Reading the interface between a nanobody and a nitrate reductase delta subunit

A lone phenylalanine, in a loop near the start of the chain, was the most distinctive residue of this site. It belonged to our target, the nitrate reductase delta subunit from Cyanophyceae. Every structure and binding outcome here was predicted by a model, and none was measured in an assay.

Target sequence: MNLFSRQKADPQKIQTIKTWIGETFHLPSDIPISISQLTCTEPGCPPIETVISIMKTSTETYKIHKAVEEIQYHDISQLKN

Starting nanobody: QVQLVESGGGSVQAGGSLRLSCAASGSISNFAKMAWFRQAPGKGREGVAVIIGEPYYADAVKGRFTISQDNAKNTLYLQMNSLKPEDTAMYYCAAKDKYSDYGFNYEDSPDVYWGQGTQVTVSS

Predicted complex (target, then binder):
């Protein structure tokens, strides 16, 4: 079973999600953001999850149990809460 | 440019252990993520383990393999225990730069640094 999901995502969507993260966390433009789409095998988990890493002085990591293409603004804006 | 060099491969009987190392020529703190991939003869390259804040593993290796890194030595490790003949493959280290916006996964991304690979062979 492949560790990384093979479901493709539009590069424009990736940039949009990074913009939403920057806005939600009030990040300076030079803070690196990494987005990874993994296969989720945990019970009750959808088969695909997105892992977001915000690489400040320390790295903060967030999971969204959706494929990148399914992520909406509120999925991102709610991460801070 | 950053170079990645794998070592620690070899031949072992089923049930044995090996520890792979991936030495980076620069600071590994500059990477967004580092991973181990493998490619068996006649098959595609597949992800084995990745560190993204914390480790993630392919189902086939969970509980048997442990990925770790030593930032002081700029080295990524893969401890492989309870090896099976199905683990026979060329193992590759891969890293993706923090500031790269091109692609989000390893397999189709031209901005990934790859090592040359180290062979692991597990016999019955």
């Amino acid at each position: 079973m492949n560790l990384f999901s093979r479901q493709k995502a539009d590069p424009q969507k990736i940039q949009t999600i990074k913009t939403w993260i920057g806005e939600t966390f009030h990040l300076p433009s030079d803070i690196p953001i990494s987005i990874s789409q993994l296969t989720c095998t945990e019970p009750g988990c959808p088969p695909i999850e997105t892992v977001i890493s915000i690489m400040k002085t320390s790295t903060e990591t967030y999971k969204i149990h959706k494929a990148v293409e399914e992520i909406q603004y509120h999925d991102i804006s709610q991460l801070k809460n | 440019q950053v170079q990645l060099v794998e070592s620690g491969g070899g031949s072992v009987q089923a049930g044995g252990s090996l520890r792979l190392s991936c030495a980076a020529s620069g600071s590994i703190s500059n990477f967004a993520k580092m991973a181990w991939f493998r490619q068996a003869p006649g098959k595609g390259r597949e992800g084995v383990a990745v560190i993204i804040g914390e480790p993630y593993y392919a189902d086939a290796v969970k509980g048997r393999f442990t990925i770790s890194q030593d930032n002081a030595k700029n080295t990524l490790y893969l401890q492989m225990n309870s090896l099976k003949p199905e683990d026979t493959a060329m193992y590759y280290c891969a890293a993706k730069d923090k500031y790269s916006d091109y692609g989000f996964n390893y397999e189709d991304s031209p901005d990934v640094y790859w090592g040359q690979g180290t062979q692991v062979t597990v016999s019955s």

Numbering runs sequentially along each chain, without an antibody scheme. That phenylalanine, F4, began against the nanobody's A35, F37, V50, N105 and Y106, while CDR2 and CDR3 also reached the target's strands. Every swap was in the nanobody, and each trial was built on and compared with the current lead, initially the starting design.

Trial 1 was G53E+Y106V. G53 in CDR2 grazed target T61, and Y106 in CDR3 lay against target F4. The model expected binding to fall sharply. It could not place the variant reliably, so no contacts explained the result, though valine offers a phenyl ring much less surface than tyrosine does.

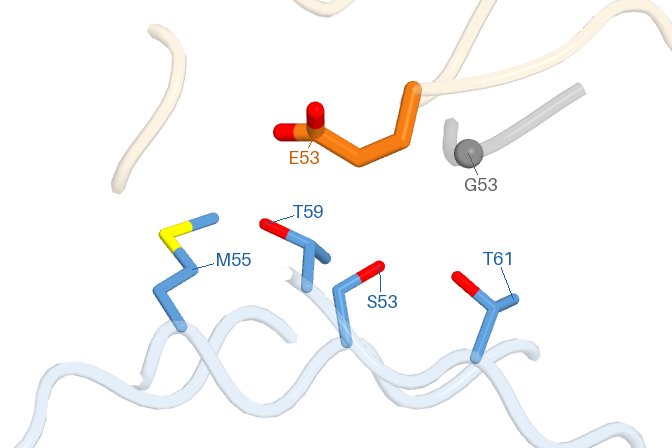
G53E near target S53, M55, T59 and T61, with the old side chain gray, the new one orange and target residues blue. These views use one predicted model apiece and draw its polar contacts as dashes; the text follows the consensus of the predictions, so the two can differ.

Trial 2 was Y56I+Y57V+D101N. Y56 rested on target L38 and V51, while Y57 brushed L3 and D101 brushed Q15 and K18. The combination was predicted to be highly unfavorable for binding. Again the pose was uncertain. Shrinking the CDR2 tyrosines may have uncovered a hydrophobic patch.

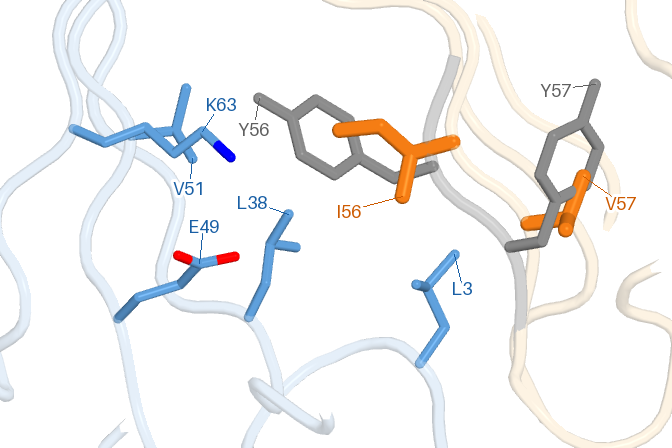
Y56I+Y57V, laid onto the earlier pose, with target L3, L38, V51 and K63.

Trial 3 was K33W+D59Q+V112T. K33 in CDR1 hydrogen-bonded to target S36 and the I35 backbone, D59 bonded to T41, and V112 had no steady partner. What we got was a predicted improvement in binding, and this became the current lead. W33 settled against target F4, Q59 leaned on T41, and T112 stayed clear. Nanobody E54 gained a salt bridge to target K63, and Y106 moved from F4 to K8. Trading a charged side chain for a broad ring beside F4 plausibly helped, although no swap was isolated.

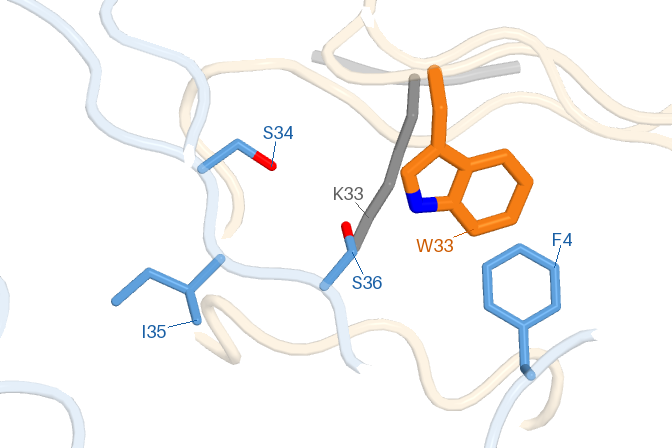
K33W with target F4, S34, I35 and S36.

Trial 4 was A32G+N105H+Y106D. A32 skimmed target S34 and M55, N105 met S36 and Q37, and Y106 lay along K8. With these in place, predicted binding was much weaker than for the current lead. H105 added contacts with target F4 and the Q7 backbone, and D106 formed a salt bridge with K8, but the nanobody's E54 lost K63. The new bonds apparently did not make up for that loss or the missing tyrosine.

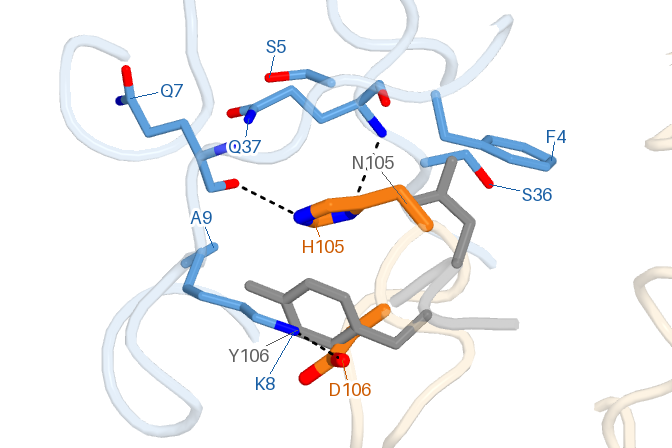
N105H+Y106D with target F4, Q7, K8, S36 and Q37.

Trial 5 was E54Y+N105S. E54 paired with target K63, and N105 touched S36 and bonded to the Q37 backbone. Per the model, binding moved neither up nor down to speak of, and the lead stayed. Y54 found no partner, while S105 touched target F4 and made backbone-to-backbone hydrogen bonds with I35 and Q37. Either these offset the lost salt bridge or that bridge was worth little.

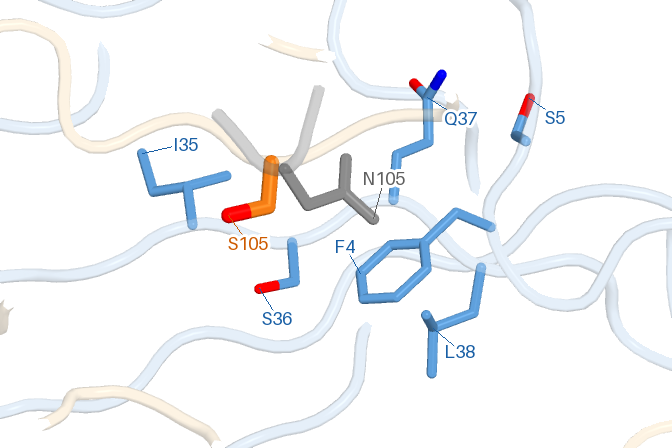
N105S with target F4, I35, S36 and Q37.

Trial 6 was A32N+Y56K+N105L. A32 sat at the edge of target S34 and M55, Y56 covered L38 and K63, and N105 met S36 and Q37. Under this variant, the computed interaction was strongly disfavored. N32 bonded to target S34 and S53, but L105 lost the Q37 hydrogen bond. K56 paired with target E49 while approaching K63, so repulsion between the lysines may have undercut that attraction.

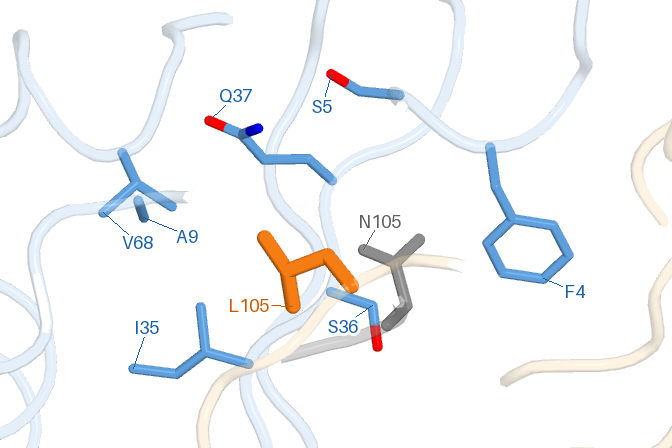
N105L with target F4, I35, S36 and Q37.

Trial 7 was Y56K+Y99G+F104H. Y56 lay over target L38 and K63, Y99 over P32, and F104 against I14, Q37 and V68. The model expected binding to drop steeply. K56 again sat between opposite charges, G99 hardly reached target P32, and H104 left the hydrophobic residues. Weakening several aromatic contacts together was the likely cost.

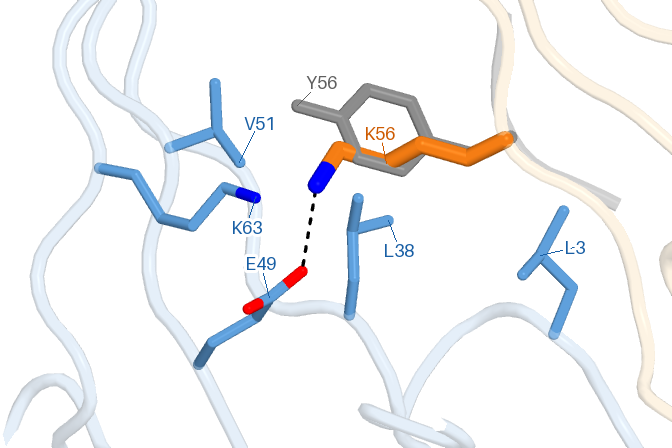
Y56K with target L38, E49, V51 and K63.

Trial 8 was S29I+K98P. S29 in CDR1 only grazed target M55, and K98 in CDR3 lay across P32 and M55. The pair was predicted to be favorable for binding, and it became the current lead, on top of trial 3's swaps. I29 remained peripheral and P98 kept only M55, so local contacts did not explain the gain. However, nanobody Y106 returned to target F4, and K62 paired with target E42. Proline restricts the backbone and may have steadied CDR3.

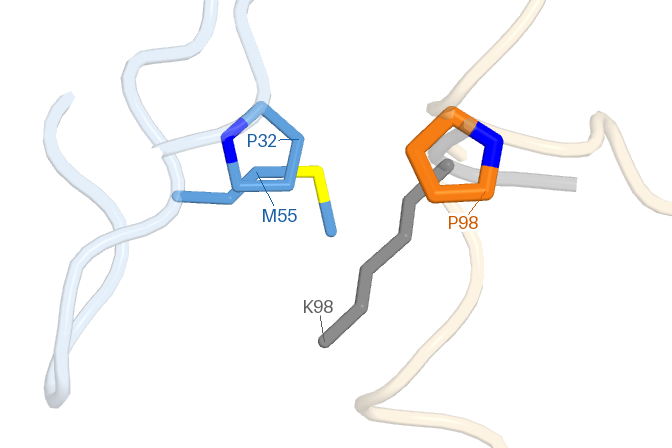
K98P with target P32 and M55.

Trial 9 was W33K+P98K, restoring two starting residues. W33 rested on target F4, and P98 on M55. The result was a large decline in predicted binding. K33 bonded to target S34 and K98 regained P32, but the pose shifted, breaking the salt bridges to target K63 and E42 and pulling nanobody F104 off I14. The tryptophan, the proline or both seemed to hold the wider interface in position.

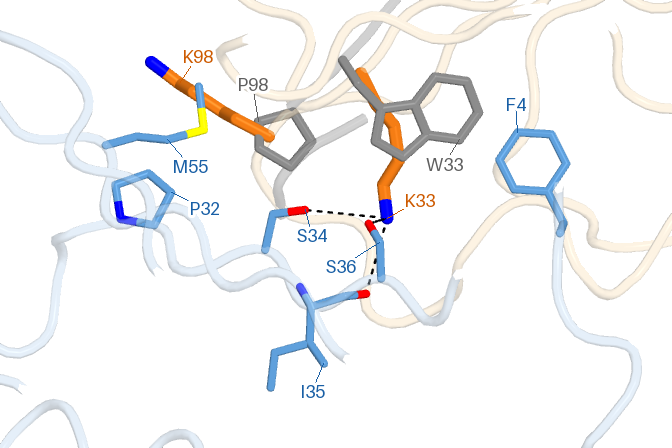
W33K+P98K with target F4, P32, S34 and M55.

Trial 10 was P98K+Y99D. P98 touched target M55, and Y99 covered P32. Predicted binding was weaker than for the current lead. K98 reached both target residues, but D99 scarcely met P32, a nonpolar ring poorly suited to a carboxylate. Nanobody Y106 left F4 and D101 lost its salt bridge to target K18, suggesting that the disturbance spread along CDR3.

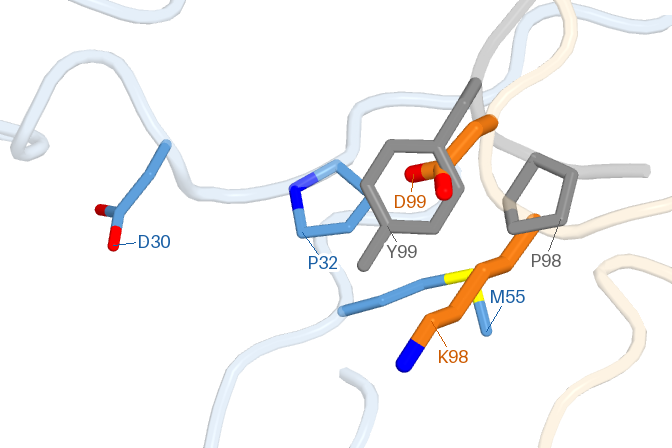
P98K+Y99D with target D30, P32 and M55.

Trial 11 was F31L+F104H. F31 brushed target M55, while F104 nestled among A9, I14, I35, S36, Q37 and V68. Per the model, binding moved downward. L31 still brushed M55, but H104 held no lasting contact and Y106 came off target F4. As in trial 7, histidine was probably too polar for this largely hydrophobic spot.

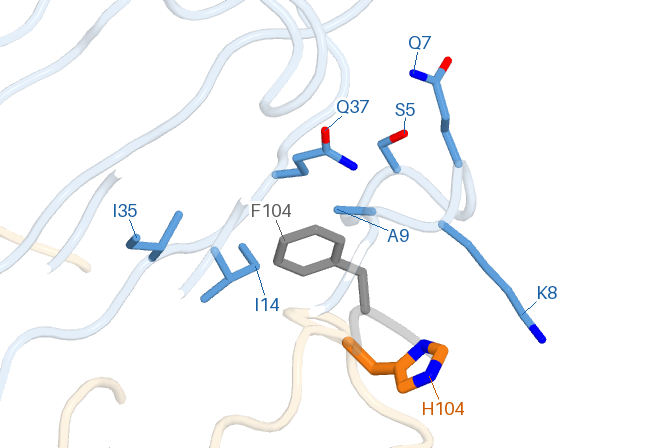
F104H with target A9, I14, I35 and Q37.

Trial 12 was A35K+Y99S+Y106I. A35 had no steady partner in this lead, Y99 lay on target P32, and Y106 on F4. The modelled interaction was heavily disfavored. K35 and I106 both reached target F4, but W33 lost it, S99 let go of P32, and CDR2 lost contacts with L3 and L38. The long lysine may have crowded the space around F4.

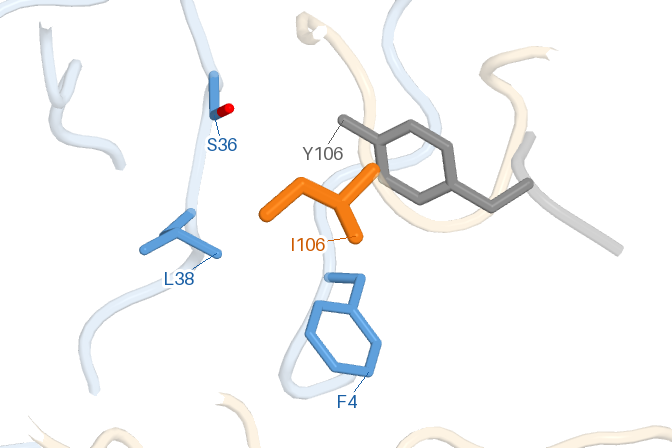
Y106I, with the old binder laid onto the new pose, beside target F4, S36 and L38.

Trial 13 was Y56F+P98L+N105V. Y56 covered target L38, V51 and K63, P98 met M55, and N105 now only grazed R6. The model expected binding to fall a long way. F56 kept the tyrosine's partners and L98 added target P32, yet CDR3 lost contacts with K18, I35 and F4. This pointed toward a rearranged loop, though the missing hydroxyl could not be excluded.

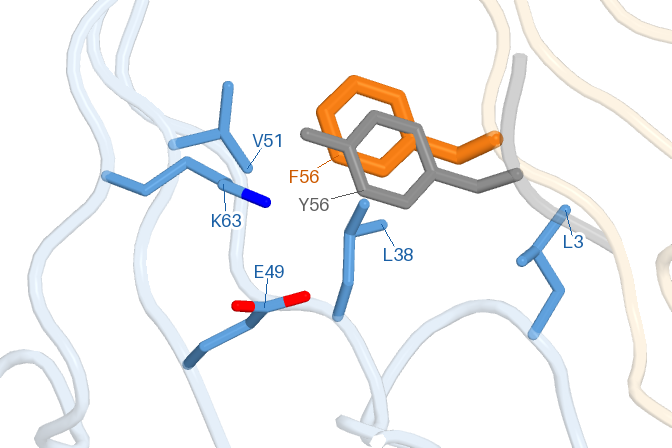
Y56F with target L38, E49, V51 and K63.

Trial 14 was Q59D+E107P. Q59 hydrogen-bonded to target T41, and E107 formed a salt bridge with R6. The pair was very unfavorable for predicted binding. D59 kept T41, whereas P107 had no partner and its neighbor Y106 slipped off target F4. The proline was the likelier cause, since it removed a charge and constrained the backbone.

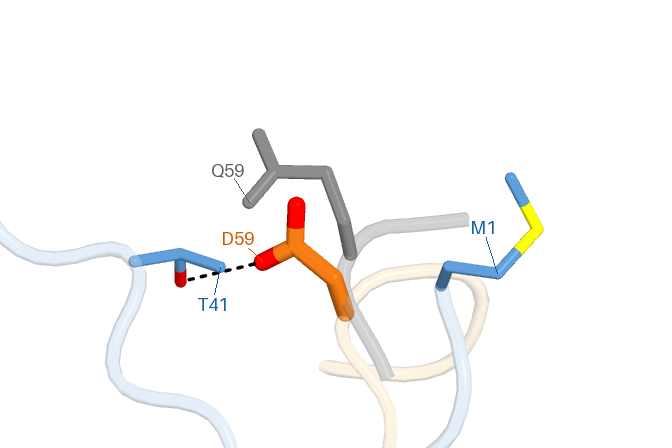
Q59D with target M1 and T41.

Trial 15 was W33D+E54D. W33 lay against target F4, and E54 paired with K63. What followed was a decline in predicted binding. D33 bonded to target S34 instead, the shorter D54 missed K63, and the salt bridges to E42 and R6 also went. Since trial 5 had tolerated losing E54, suspicion fell mainly on losing the tryptophan.

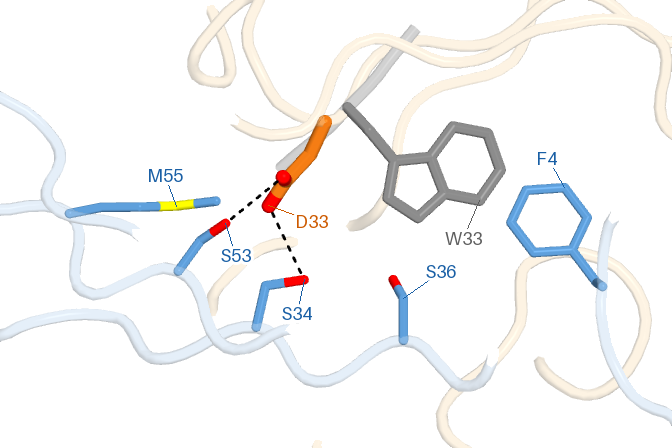
W33D with target F4, S34 and S36.

Trial 16 was A35W+Y56R+E107I. A35 stood clear of the target, Y56 covered L38, V51 and K63, and E107 paired with R6. Computed binding was far weaker than for the current lead. W35 and I107 met target F4, and W33 moved to M55 as the pose shifted. R56 paired with target E49 but sat near the positive K63. Extra bulk around F4 seemed to displace an existing partner.

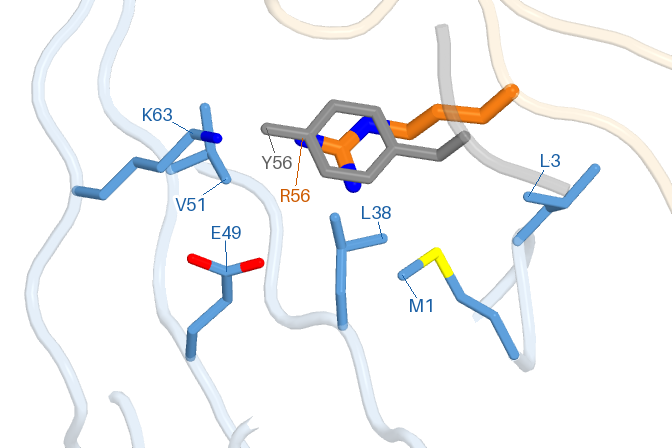
Y56R with target L38, E49, V51 and K63.

Trial 17 was Y102D+E107W+D111G. Y102 and D111 had no stable contacts, and E107 paired with target R6. Per the model, binding moved sharply downward. D102 and G111 stayed off the target, while W107 took up F4. The pose shifted, W33 lost F4, and CDR2 lost contacts with target L38 and K63. Another large ring may have competed for the same surface, or the other swaps may have reshaped CDR3.

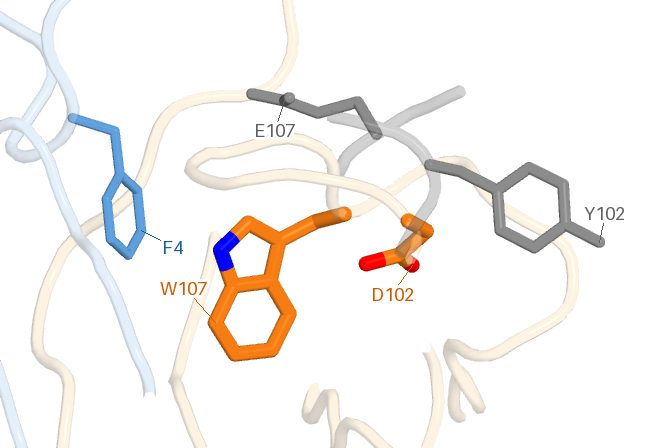
E107W+Y102D, with the old binder laid onto the new pose, beside target F4.

The best design overall came from trial 8 and carried S29I+K33W+D59Q+K98P+V112T. Its modelled interface was confident, and its predicted binding was far better than at the start.

Final nanobody: QVQLVESGGGSVQAGGSLRLSCAASGSIINFAWMAWFRQAPGKGREGVAVIIGEPYYAQAVKGRFTISQDNAKNTLYLQMNSLKPEDTAMYYCAAKDPYSDYGFNYEDSPDTYWGQGTQVTVSS

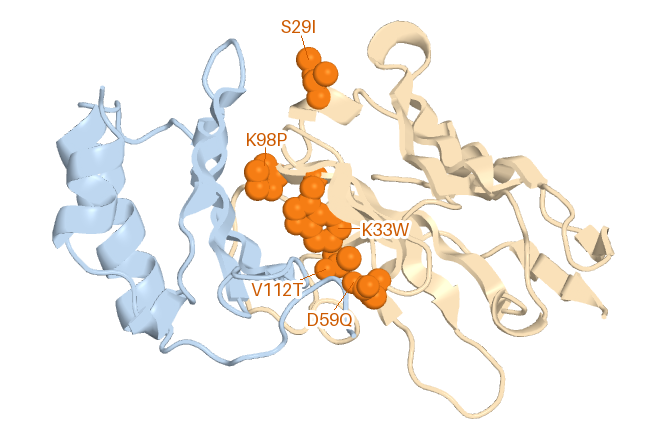
The final complex, with the target pale blue, the nanobody pale orange and the side chains that differ from the start as orange spheres.

So what did this target want? With the caution that swaps always came in groups, the predictions favored an aromatic and hydrophobic surround for target F4, supplied by nanobody W33, F37, V50 and Y106. They favored phenylalanine at 104 against target I14, I35 and V68, I52 and Y56 over L38 and V51, and P98 and Y99 against M55 and P32. Around those contacts, the best model paired nanobody E107 with target R6, D101 with K18 and K62 with E42, and kept a hydrogen bond from Q59 to T41. The E54 bridge to target K63 looked more negotiable, and position 105 accepted a small polar serine.

The predictions argued against a positive charge at nanobody position 56, charged residues at 33, histidine at 104, and extra bulk at 35 or loss of the glutamate at 107. Above all, they favored keeping the aromatic contacts seated, because new hydrogen bonds and salt bridges seldom made up for disturbing them.